# A minibinder against a DUF4268 domain from Flavobacteriales

The surface this minibinder covers is mostly helical, with a short loop alongside, and it mixes acidic and amide side chains with hydrophobic ones. It belongs to a DUF4268 domain-containing protein from Flavobacteriales. The 91-residue binder meets it mainly through four strands.

Target sequence: MFSKKENKEIRVLFYTSFGRYMSNQRSSNGEKIKWLNYPTKIKEIHFKLHCDKKYASIFIDIQHKDEDIRKLYFDQFKELKKPFIQYVGASWSWEKEYKNEIGFNYSRIIRKINDVSIYDQNSWSKIFEFYKSNLLKLEEFWMNFNEVFKQLES

Starting binder: MKVKKRRAFVILPDGSSLLVVKRKIYEVKENGEEKLIKVQYPNFYRTPEGKLHYWIFPAGKGEADEAADEFLKNPTVENAKKAIKALRKLD

Computed backbone of the complex, before any changes:
């Protein structure tokens, strides 16, 4: 059982360690990227990382408050599913309706790896490679296709 | 590394649309000189029904390059039609 303070310290160490793991990694265009807070440059579209006691995940959140707009953006991702699979992979779950912990509705495209834990430092290298592998592939997809999403904002 | 982008977009009379992007990637040397190392064209056509077609091609495709560059300079319906014709030949 970990205290609130211990959980915070573990989480800080985890993300600091991941930051170091990615420190020499550049984008597909050779640019330096803030991998922990990836700039999609599209409003309400975010790439996020999560790890807890049972699993780690990487996901794309689509968070537009207007349900019709949110679904428009999700449908744009769906139209690009073939190149998404080619660049990023098929092992992602596509959730048109996702309610977060505080009750807001998102759309979410998520990939998980099980049998890892933020509390098991022996599993951290597996989690970091999972994050790195998927972030690099997602970045290449996004670099090629983000302009279509930018056009939807106009 | 340095990236420069150009983009142009037109809606055609039938409700379709063309989005052309040209992406240039430069190596920045220690003396500050920029050397062009890569040129790519992400191009997107949306049918009147809303279906998206795309071509992401490196420079060197001849007619497709020329039509994309002309559309970027002058994004008219006529230049969009020329670019779409050139893109379909890459299929």
């Amino acid at each position: 059982m970990f205290s609130k303070k211990e959980n915070k310290e573990i989480r800080v160490l985890f993300y600091t360690s991941f930051g170091r793991y990615m420190s020499n990694q550049r984008s597909s265009n050779g640019e330096k990227i803030k991998w922990l807070n990836y700039p999609t440059k599209i409003k309400e579209i975010h790439f996020k990382l999560h790890c807890d006691k049972k699993y780690a995940s990487i996901f794309i959140d689509i968070q537009h408050k207007d349900e019709d707009i949110r679904k428009l953006y999700f449908d744009q991702f769906k139209e690009l599913k073939k190149p998404f699979i080619q660049y990023v992979g098929a092992s992602w779950s596509w959730e048109k309706e996702y309610k977060n912990e505080i009750g807001f509705n998102y759309s979410r495209i998520i990939r998980k790896i099980n049998d890892v834990s933020i509390y098991d430092q022996n599993s951290w290298s597996k989690i970091f490679e999972f994050y790195k592998s998927n972030l690099l592939k997602l970045e290449e997809f996004w670099m090629n296709f983000n302009e279509v999403f930018k056009q939807l904002e106009s | 590394m340095k990236v420069k982008k150009r983009r142009a977009f037109v809606i055609l009379p039938d409700g379709s649309s063309l989005l052309v992007v040209k992406r240039k990637i430069y190596e920045v040397k220690e003396n500050g000189e920029e050397k062009l190392i890569k040129v790519q064209y992400p191009n997107f056509y949306r049918t009147p029904e809303g279906k998206l077609h795309y071509w992401i091609f490196p420079a060197g495709k001849g007619e497709a390059d020329e039509a994309a560059d002309e559309f970027l300079k002058n994004p008219t319906v006529e230049n969009a039609k020329k670019a779409i014709k050139a893109l379909r030949k890459l299929d």

On the target, one helical stretch presents Glu140, Met143, Asn144, Phe145, Glu147, Val148 and Gln151. Another supplies Gln76, Glu79, Leu80 and Pro83, while Ser28, Asn29 and Gly30 lie in the loop.

All structures and binding changes here are computed by a model, and none is measured. Each step mutates the binder and is compared with the parent, the best design up to that point.

## Step 1: Leu19 to Lys

Mutating Leu19 to Lys is predicted to weaken binding. In the parent, this second-strand leucine rests against the target's Glu147 and Gln151. Lysine keeps the packing on Glu147, adds a salt bridge to it, and hydrogen bonds to its backbone and to Gln151.

However, the binder's Lys5 loses its own salt bridge to Glu147, and Arg7 loses its hydrogen bond to Gln151. The new lysine appears to compete for partners that are already engaged. Leu19 stays.

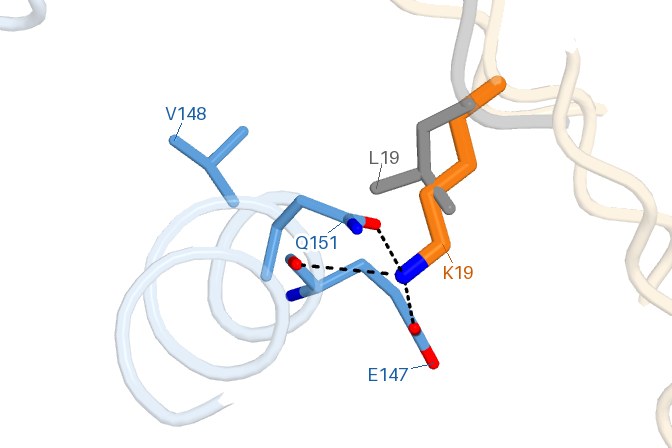
Leu19 to Lys beside the target's Glu147, Val148 and Gln151, with the old side chain in gray, the new one in orange and target residues in blue. The close-ups each come from a single predicted structure, whose polar contacts are dashed; only those that persist from model to model count as bonds in the text.

## Step 2: Pro42 to Met

Predicted affinity rises with Pro42 to Met. The proline, in the third strand, only grazes the target's Asn144, whereas methionine packs against it. Elsewhere on the binder, Gln40 gains a hydrogen bond to Asn144 and Leu19 reaches the target's Val148.

A longer, flexible side chain probably fills space that proline leaves open. Removing proline, which lacks a backbone NH, may also suit the strand. This design becomes the parent.

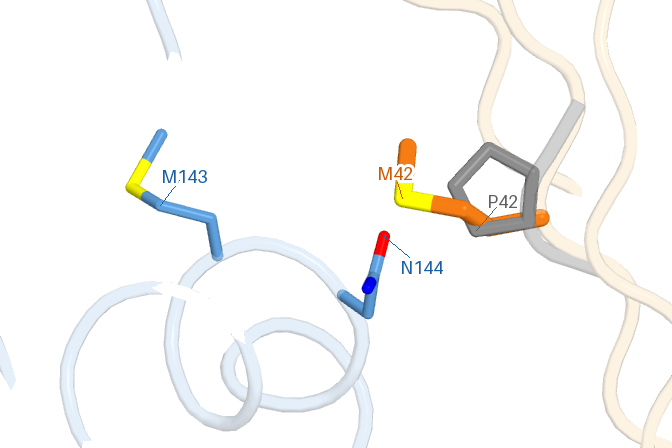
Pro42 to Met, shown with the target's Met143 and Asn144.

## Step 3: Lys5 to Ile and Leu19 to Asp

Together, Lys5 to Ile and Leu19 to Asp are predicted to weaken binding greatly. The model cannot place this variant reliably, so its contacts are unknown. In the parent, first-strand Lys5 forms a salt bridge with the target's Glu147, although it also sits near the like-charged Lys150. Leu19 lies against the target's Glu147 and Val148.

The pair removes a positive charge beside Glu147 and introduces a negative one, which plausibly trades attraction for repulsion. Neither mutation can be blamed alone, and both are dropped.

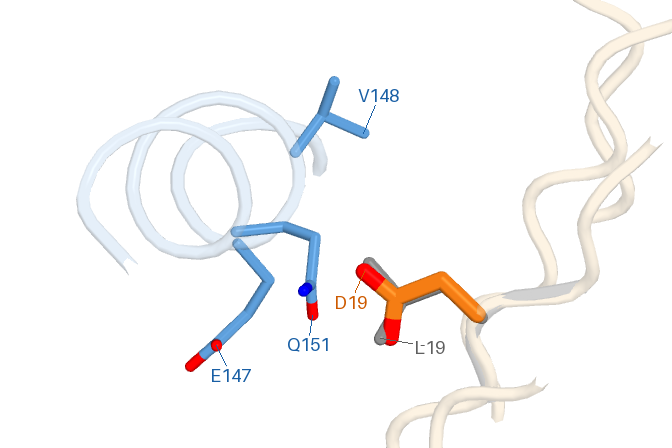
Leu19 to Asp, with the variant overlaid on the parent's pose near the target's Glu147, Val148 and Gln151.

## Step 4: Phe44 to Asn

Phe44 to Asn brings a steep fall in predicted affinity. The parent's third-strand phenylalanine sits on the target's Phe145 and Val148, a hydrophobic patch well suited to an aromatic ring. With asparagine there is no trustworthy model of the complex. A small polar amide likely covers too little of the patch and finds no side-chain hydrogen bond partner in it. Phe44 is retained.

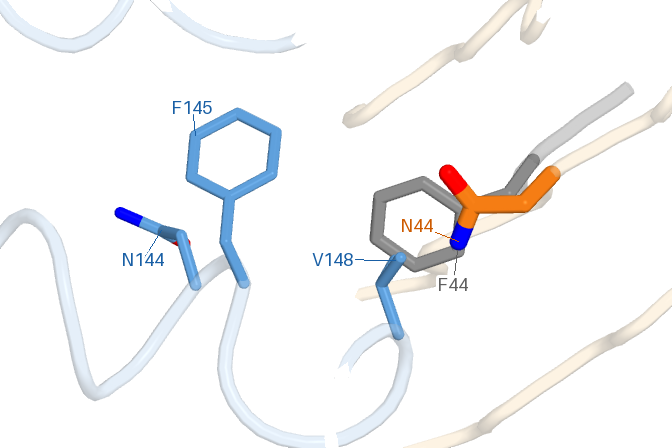
Phe44 to Asn, with the target's Asn144, Phe145 and Val148.

## Step 5: Gln40 to Lys

Changing Gln40 to Lys is expected to help binding. Both residues hydrogen bond from the third strand to the target's Asn144. In the new model, the binder's Arg46 forms a salt bridge with the target's Glu79, while Leu19 slips off the target's Val148 and Leu52 off its Leu80.

The local contact does not explain the gain. One possibility is that a positive charge suits a surface bearing several glutamates. Lys40 is carried forward.

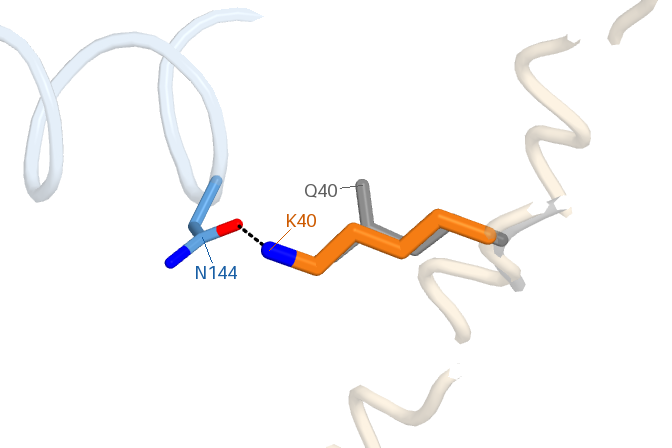
Gln40 to Lys next to the target's Asn144.

## Step 6: Phe9 to Leu

Predicted affinity holds about level when Phe9 is mutated to Leu. Either side chain reaches from the first strand to lie against the target's Gln151. This contact seems not to need an aromatic ring, since a smaller aliphatic group serves as well. With no clear gain, the parent keeps Phe9.

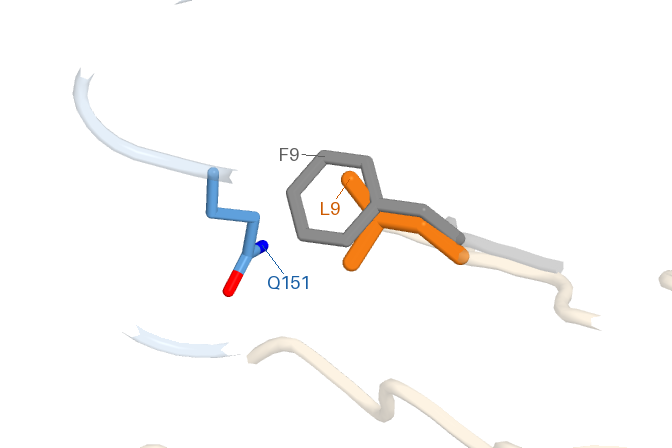
Phe9 to Leu alongside the target's Gln151.

## Step 7: Val21 to Glu

Val21 to Glu is expected to hurt binding severely. The valine, in the second strand, packs against the target's Glu147, and the variant yields no dependable docked arrangement. In the parent's geometry, glutamate would bring one carboxylate close to another, so repulsion is a likely cause. A compact neutral residue can touch Glu147 without that cost. Val21 remains.

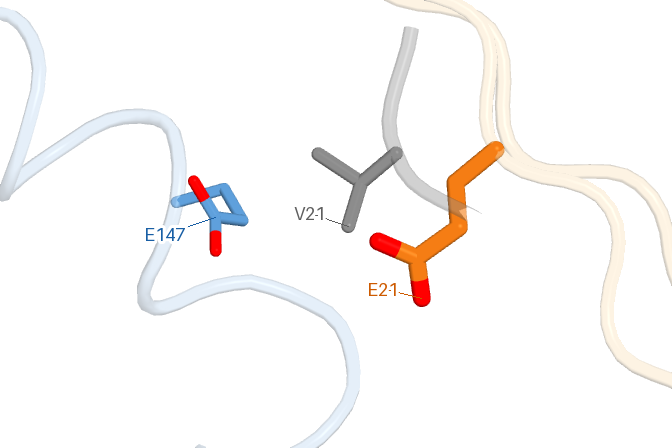
Val21 to Glu and the target's Glu147.

## Step 8: Leu52 to Gln and Ile56 to Val

Predicted affinity falls when Leu52 to Gln is combined with Ile56 to Val, both in the fourth strand. Like the leucine, Gln52 packs on the target's Glu79 and hydrogen bonds to it through the backbone, but the contact with the target's Val148 is gone. Val56 still touches the target's Asn144 and Phe145, as isoleucine does.

Elsewhere, the binder's Leu19 picks up Val148, Arg46 loses its salt bridge to Glu79, and Val3 leaves the target's Glu31. Both mutations reduce hydrophobic surface, which may explain the result, but their effects cannot be separated. Neither is kept.

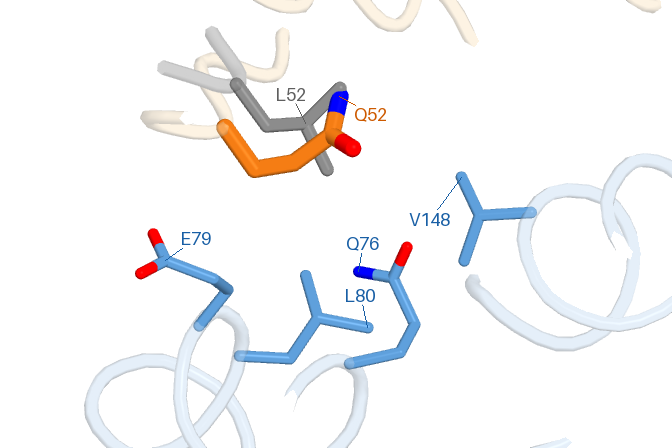
Leu52 to Gln among the target's Gln76, Glu79, Leu80 and Val148.

## Step 9: Tyr54 to Leu

A large loss of binding is predicted for Tyr54 to Leu. The fourth-strand tyrosine contacts the target's Pro83 and Phe145, and with leucine the binder's placement becomes uncertain. Aromatic rings pack well against both proline and phenylalanine. Leucine is hydrophobic but shorter and branched, so reach and shape probably matter here as well. Tyr54 stays in the parent.

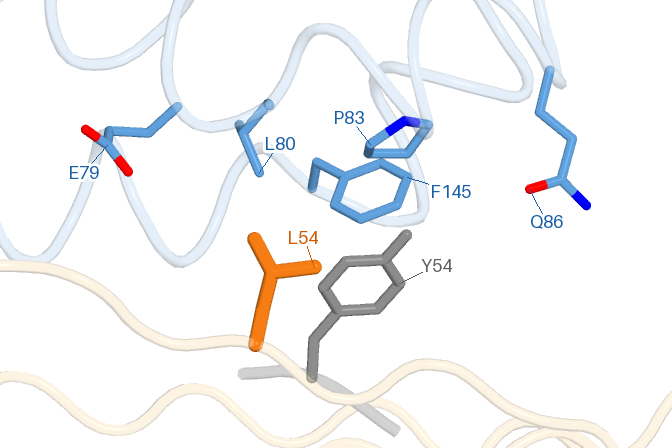
Tyr54 to Leu, with the target's Glu79, Leu80, Pro83, Gln86 and Phe145.

## Step 10: Arg7 to Phe

Replacing Arg7 with Phe lowers predicted affinity. From the first strand, arginine makes a salt bridge to the target's Glu147 and a hydrogen bond to its Gln151. Phenylalanine merely leans on Glu147.

The binder gains some packing, with Leu19 on the target's Val148 and Arg23 on its Met143, but this apparently does not repay the lost polar interactions. Arg7 is kept.

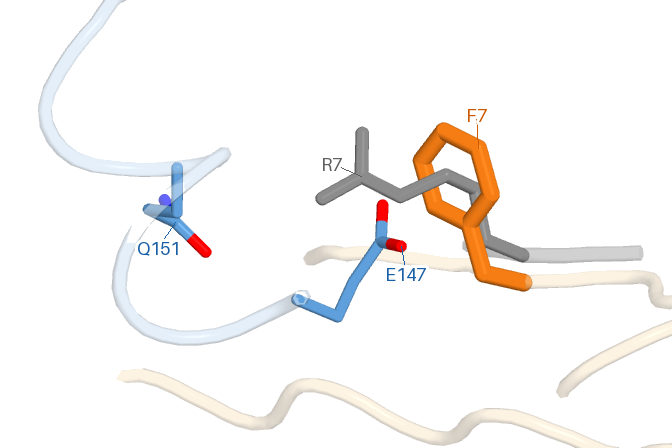
Arg7 to Phe near the target's Glu147 and Gln151.

## Step 11: Val3 to Ala and Lys40 to Arg

Val3 to Ala and Lys40 to Arg, made together, are predicted to strengthen binding. In the first strand, alanine keeps valine's contact with the target's Asn29 but no longer reaches Glu31. Arg40 preserves the hydrogen bond to the target's Asn144 and adds a salt bridge to Glu140. The binder's Ile25 loses its packing on Asn29, and Leu52 loses its backbone hydrogen bond to the target's Glu79.

Arginine's broad guanidinium group can serve neighboring partners at once, which is an appealing explanation. Neither mutation is tested alone, however, so the gain belongs to the pair. Both enter the parent.

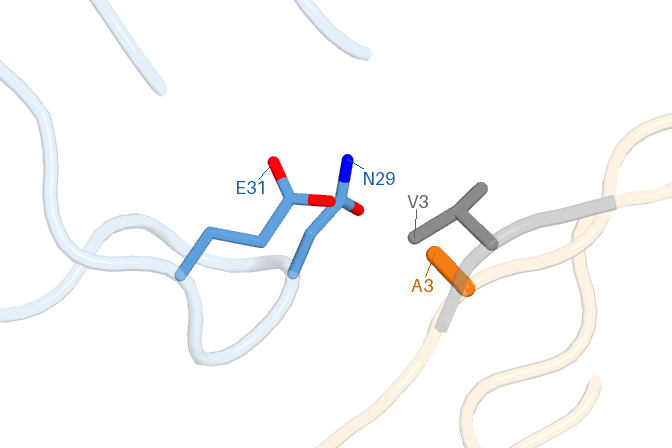
Val3 to Ala by the target's Asn29 and Glu31.

## Step 12: Phe9 to Lys

Phe9 to Lys leaves predicted binding essentially unchanged. Packing on the target's Gln151 gives way to a hydrogen bond with it, and the binder's Ile25 regains contact with the target's Asn29. Aromatic, aliphatic and basic residues all fare similarly at position 9, suggesting a tolerant spot at the edge of the interface. The parent continues with Phe9.

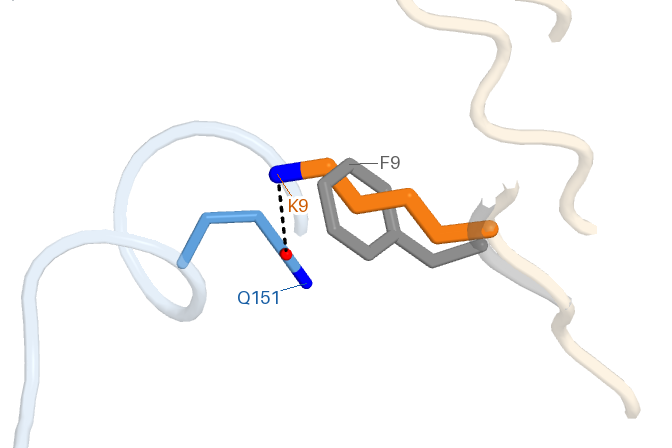
Phe9 to Lys, shown with the target's Gln151.

## Step 13: Ile25 to Leu

The model predicts little difference in affinity for Ile25 to Leu. The second-strand isoleucine only brushes the target's Ser28 and Asn29, while leucine settles against Asn29. A little more hydrophobic contact with this polar loop seems to be worth little. Ile25 is left in place.

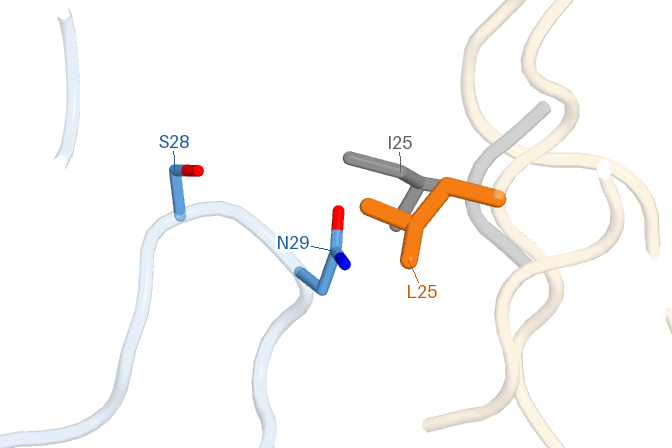
Ile25 to Leu beside the target's Ser28 and Asn29.

## Step 14: Arg23 to Gln

Binding is predicted to weaken with Arg23 to Gln. In the current parent, this second-strand arginine makes only glancing contact with the target's Ser28, Asn29, Met143 and Asn144. Glutamine skims just Asn29 and Met143. The binder's Met1 and Ile25 gain packing on Asn29, and Leu52 on the target's Leu80, but Arg40 loses its salt bridge to the target's Glu140.

The direct contacts explain little. The cost may come from that lost bridge or from having less positive charge near an acidic helix. Arg23 is retained.

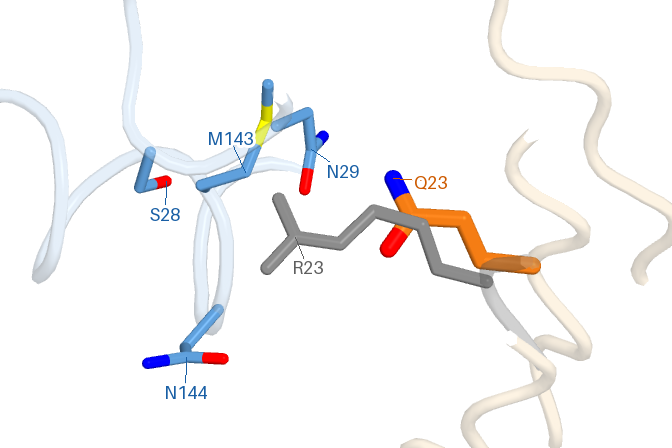
Arg23 to Gln with the target's Ser28, Asn29, Met143 and Asn144.

## Step 15: Met42 to Lys

Predicted affinity drops sharply on mutating Met42 to Lys. Lysine keeps methionine's packing on the target's Asn144, and adds a hydrogen bond to the backbone of Met143 and a salt bridge to Glu147. The binder's Leu52 also recovers its backbone hydrogen bond to the target's Glu79.

Against this, Arg7 loses its salt bridge to Glu147 and Arg40 its hydrogen bond to Asn144. As in step 1, an added lysine appears to displace established interactions, though that may not account for the full size of the drop. Met42 stays.

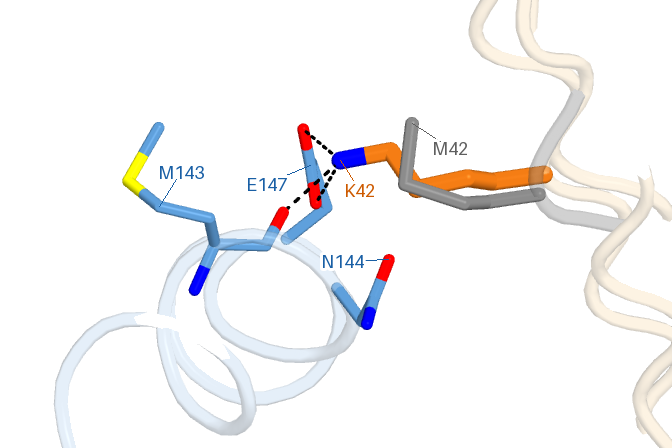
Met42 to Lys amid the target's Met143, Asn144 and Glu147.

## Step 16: Arg40 to Val

Arg40 to Val is expected to hurt binding. The salt bridge to the target's Glu140 and the hydrogen bond to its Asn144 both disappear, leaving valine with only a faint touch on Asn144. The binder's Ile25 returns to the target's Asn29, evidently without making up the difference.

Glutamine, lysine and arginine can each donate a hydrogen bond from position 40, whereas valine's side chain is short and has no donor. Arg40 is kept.

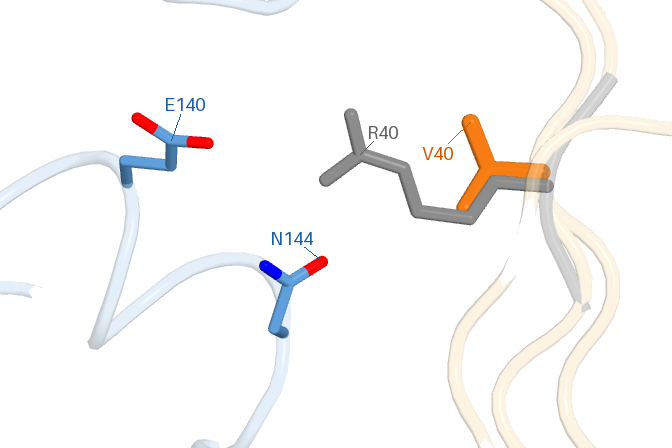
Arg40 to Val near the target's Glu140 and Asn144.

## Step 17: Phe44 to Arg

With Phe44 to Arg, binding is predicted to be far weaker. The parent's ring covers the target's Phe145 and Val148, and the model finds no convincing placement for the variant. Arginine is large, so size alone does not seem to be enough. Together with the asparagine of step 4, this suggests that the patch needs a nonpolar partner. Phe44 remains.

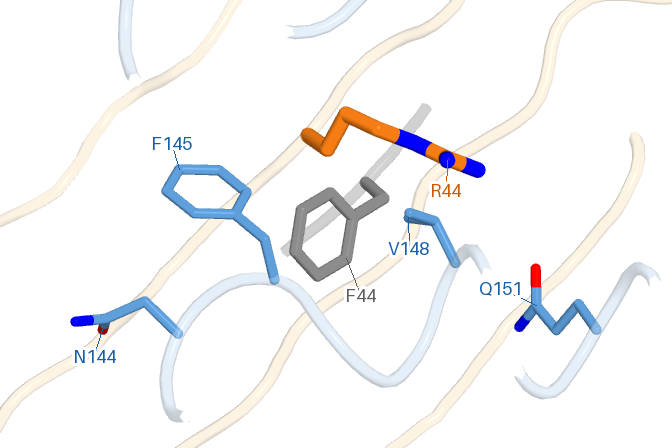
Phe44 to Arg, with the target's Asn144, Phe145, Val148 and Gln151.

## The final design

The best design is the one from step 11, which differs from the start by Val3 to Ala, Gln40 to Arg and Pro42 to Met. It is predicted to bind far more strongly than the starting binder, and its interface is modelled with confidence.

Final binder: MKAKKRRAFVILPDGSSLLVVKRKIYEVKENGEEKLIKVRYMNFYRTPEGKLHYWIFPAGKGEADEAADEFLKNPTVENAKKAIKALRKLD

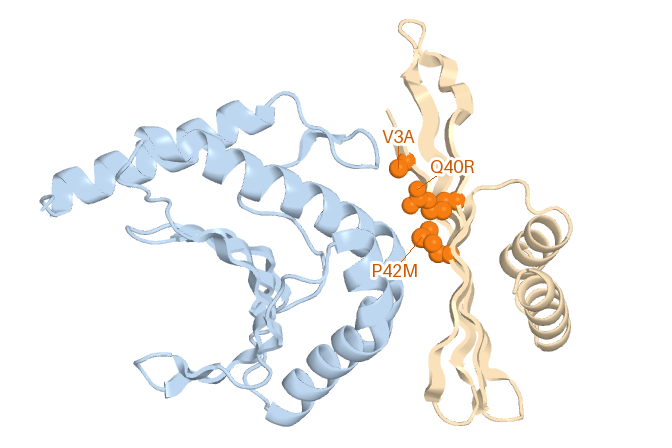
The whole final complex, with the target in pale blue, the binder in pale orange and side chains that differ from the start as orange spheres.

## What this target wants from a binder

The predictions favor aromatic cover for the target's Phe145, Val148 and Pro83, supplied by the binder's Phe44 and Tyr54. The neighboring Leu52 and Ile56 also appear worth keeping, though they are tested only as a pair.

Around this patch, the model prefers well-placed positive charge. The binder's Lys5 and Arg7 pair with the target's Glu147, Arg40 spans Glu140 and Asn144, and Arg46, which is never mutated, engages Gln76 and Glu79. Arg23 is preferred to glutamine despite its light contacts. Among these charges, neutral residues do the packing: the binder's Leu19 and Val21 against Glu147, and Met42 against Asn144. Binder positions 9 and 25 tolerate the substitutions tried.

The predictions argue against polar or charged residues at binder position 44, leucine in place of Tyr54, and acidic side chains facing the target's Glu147. They also disfavor extra lysines at binder positions 19 and 42, where a new salt bridge comes at the expense of an existing one.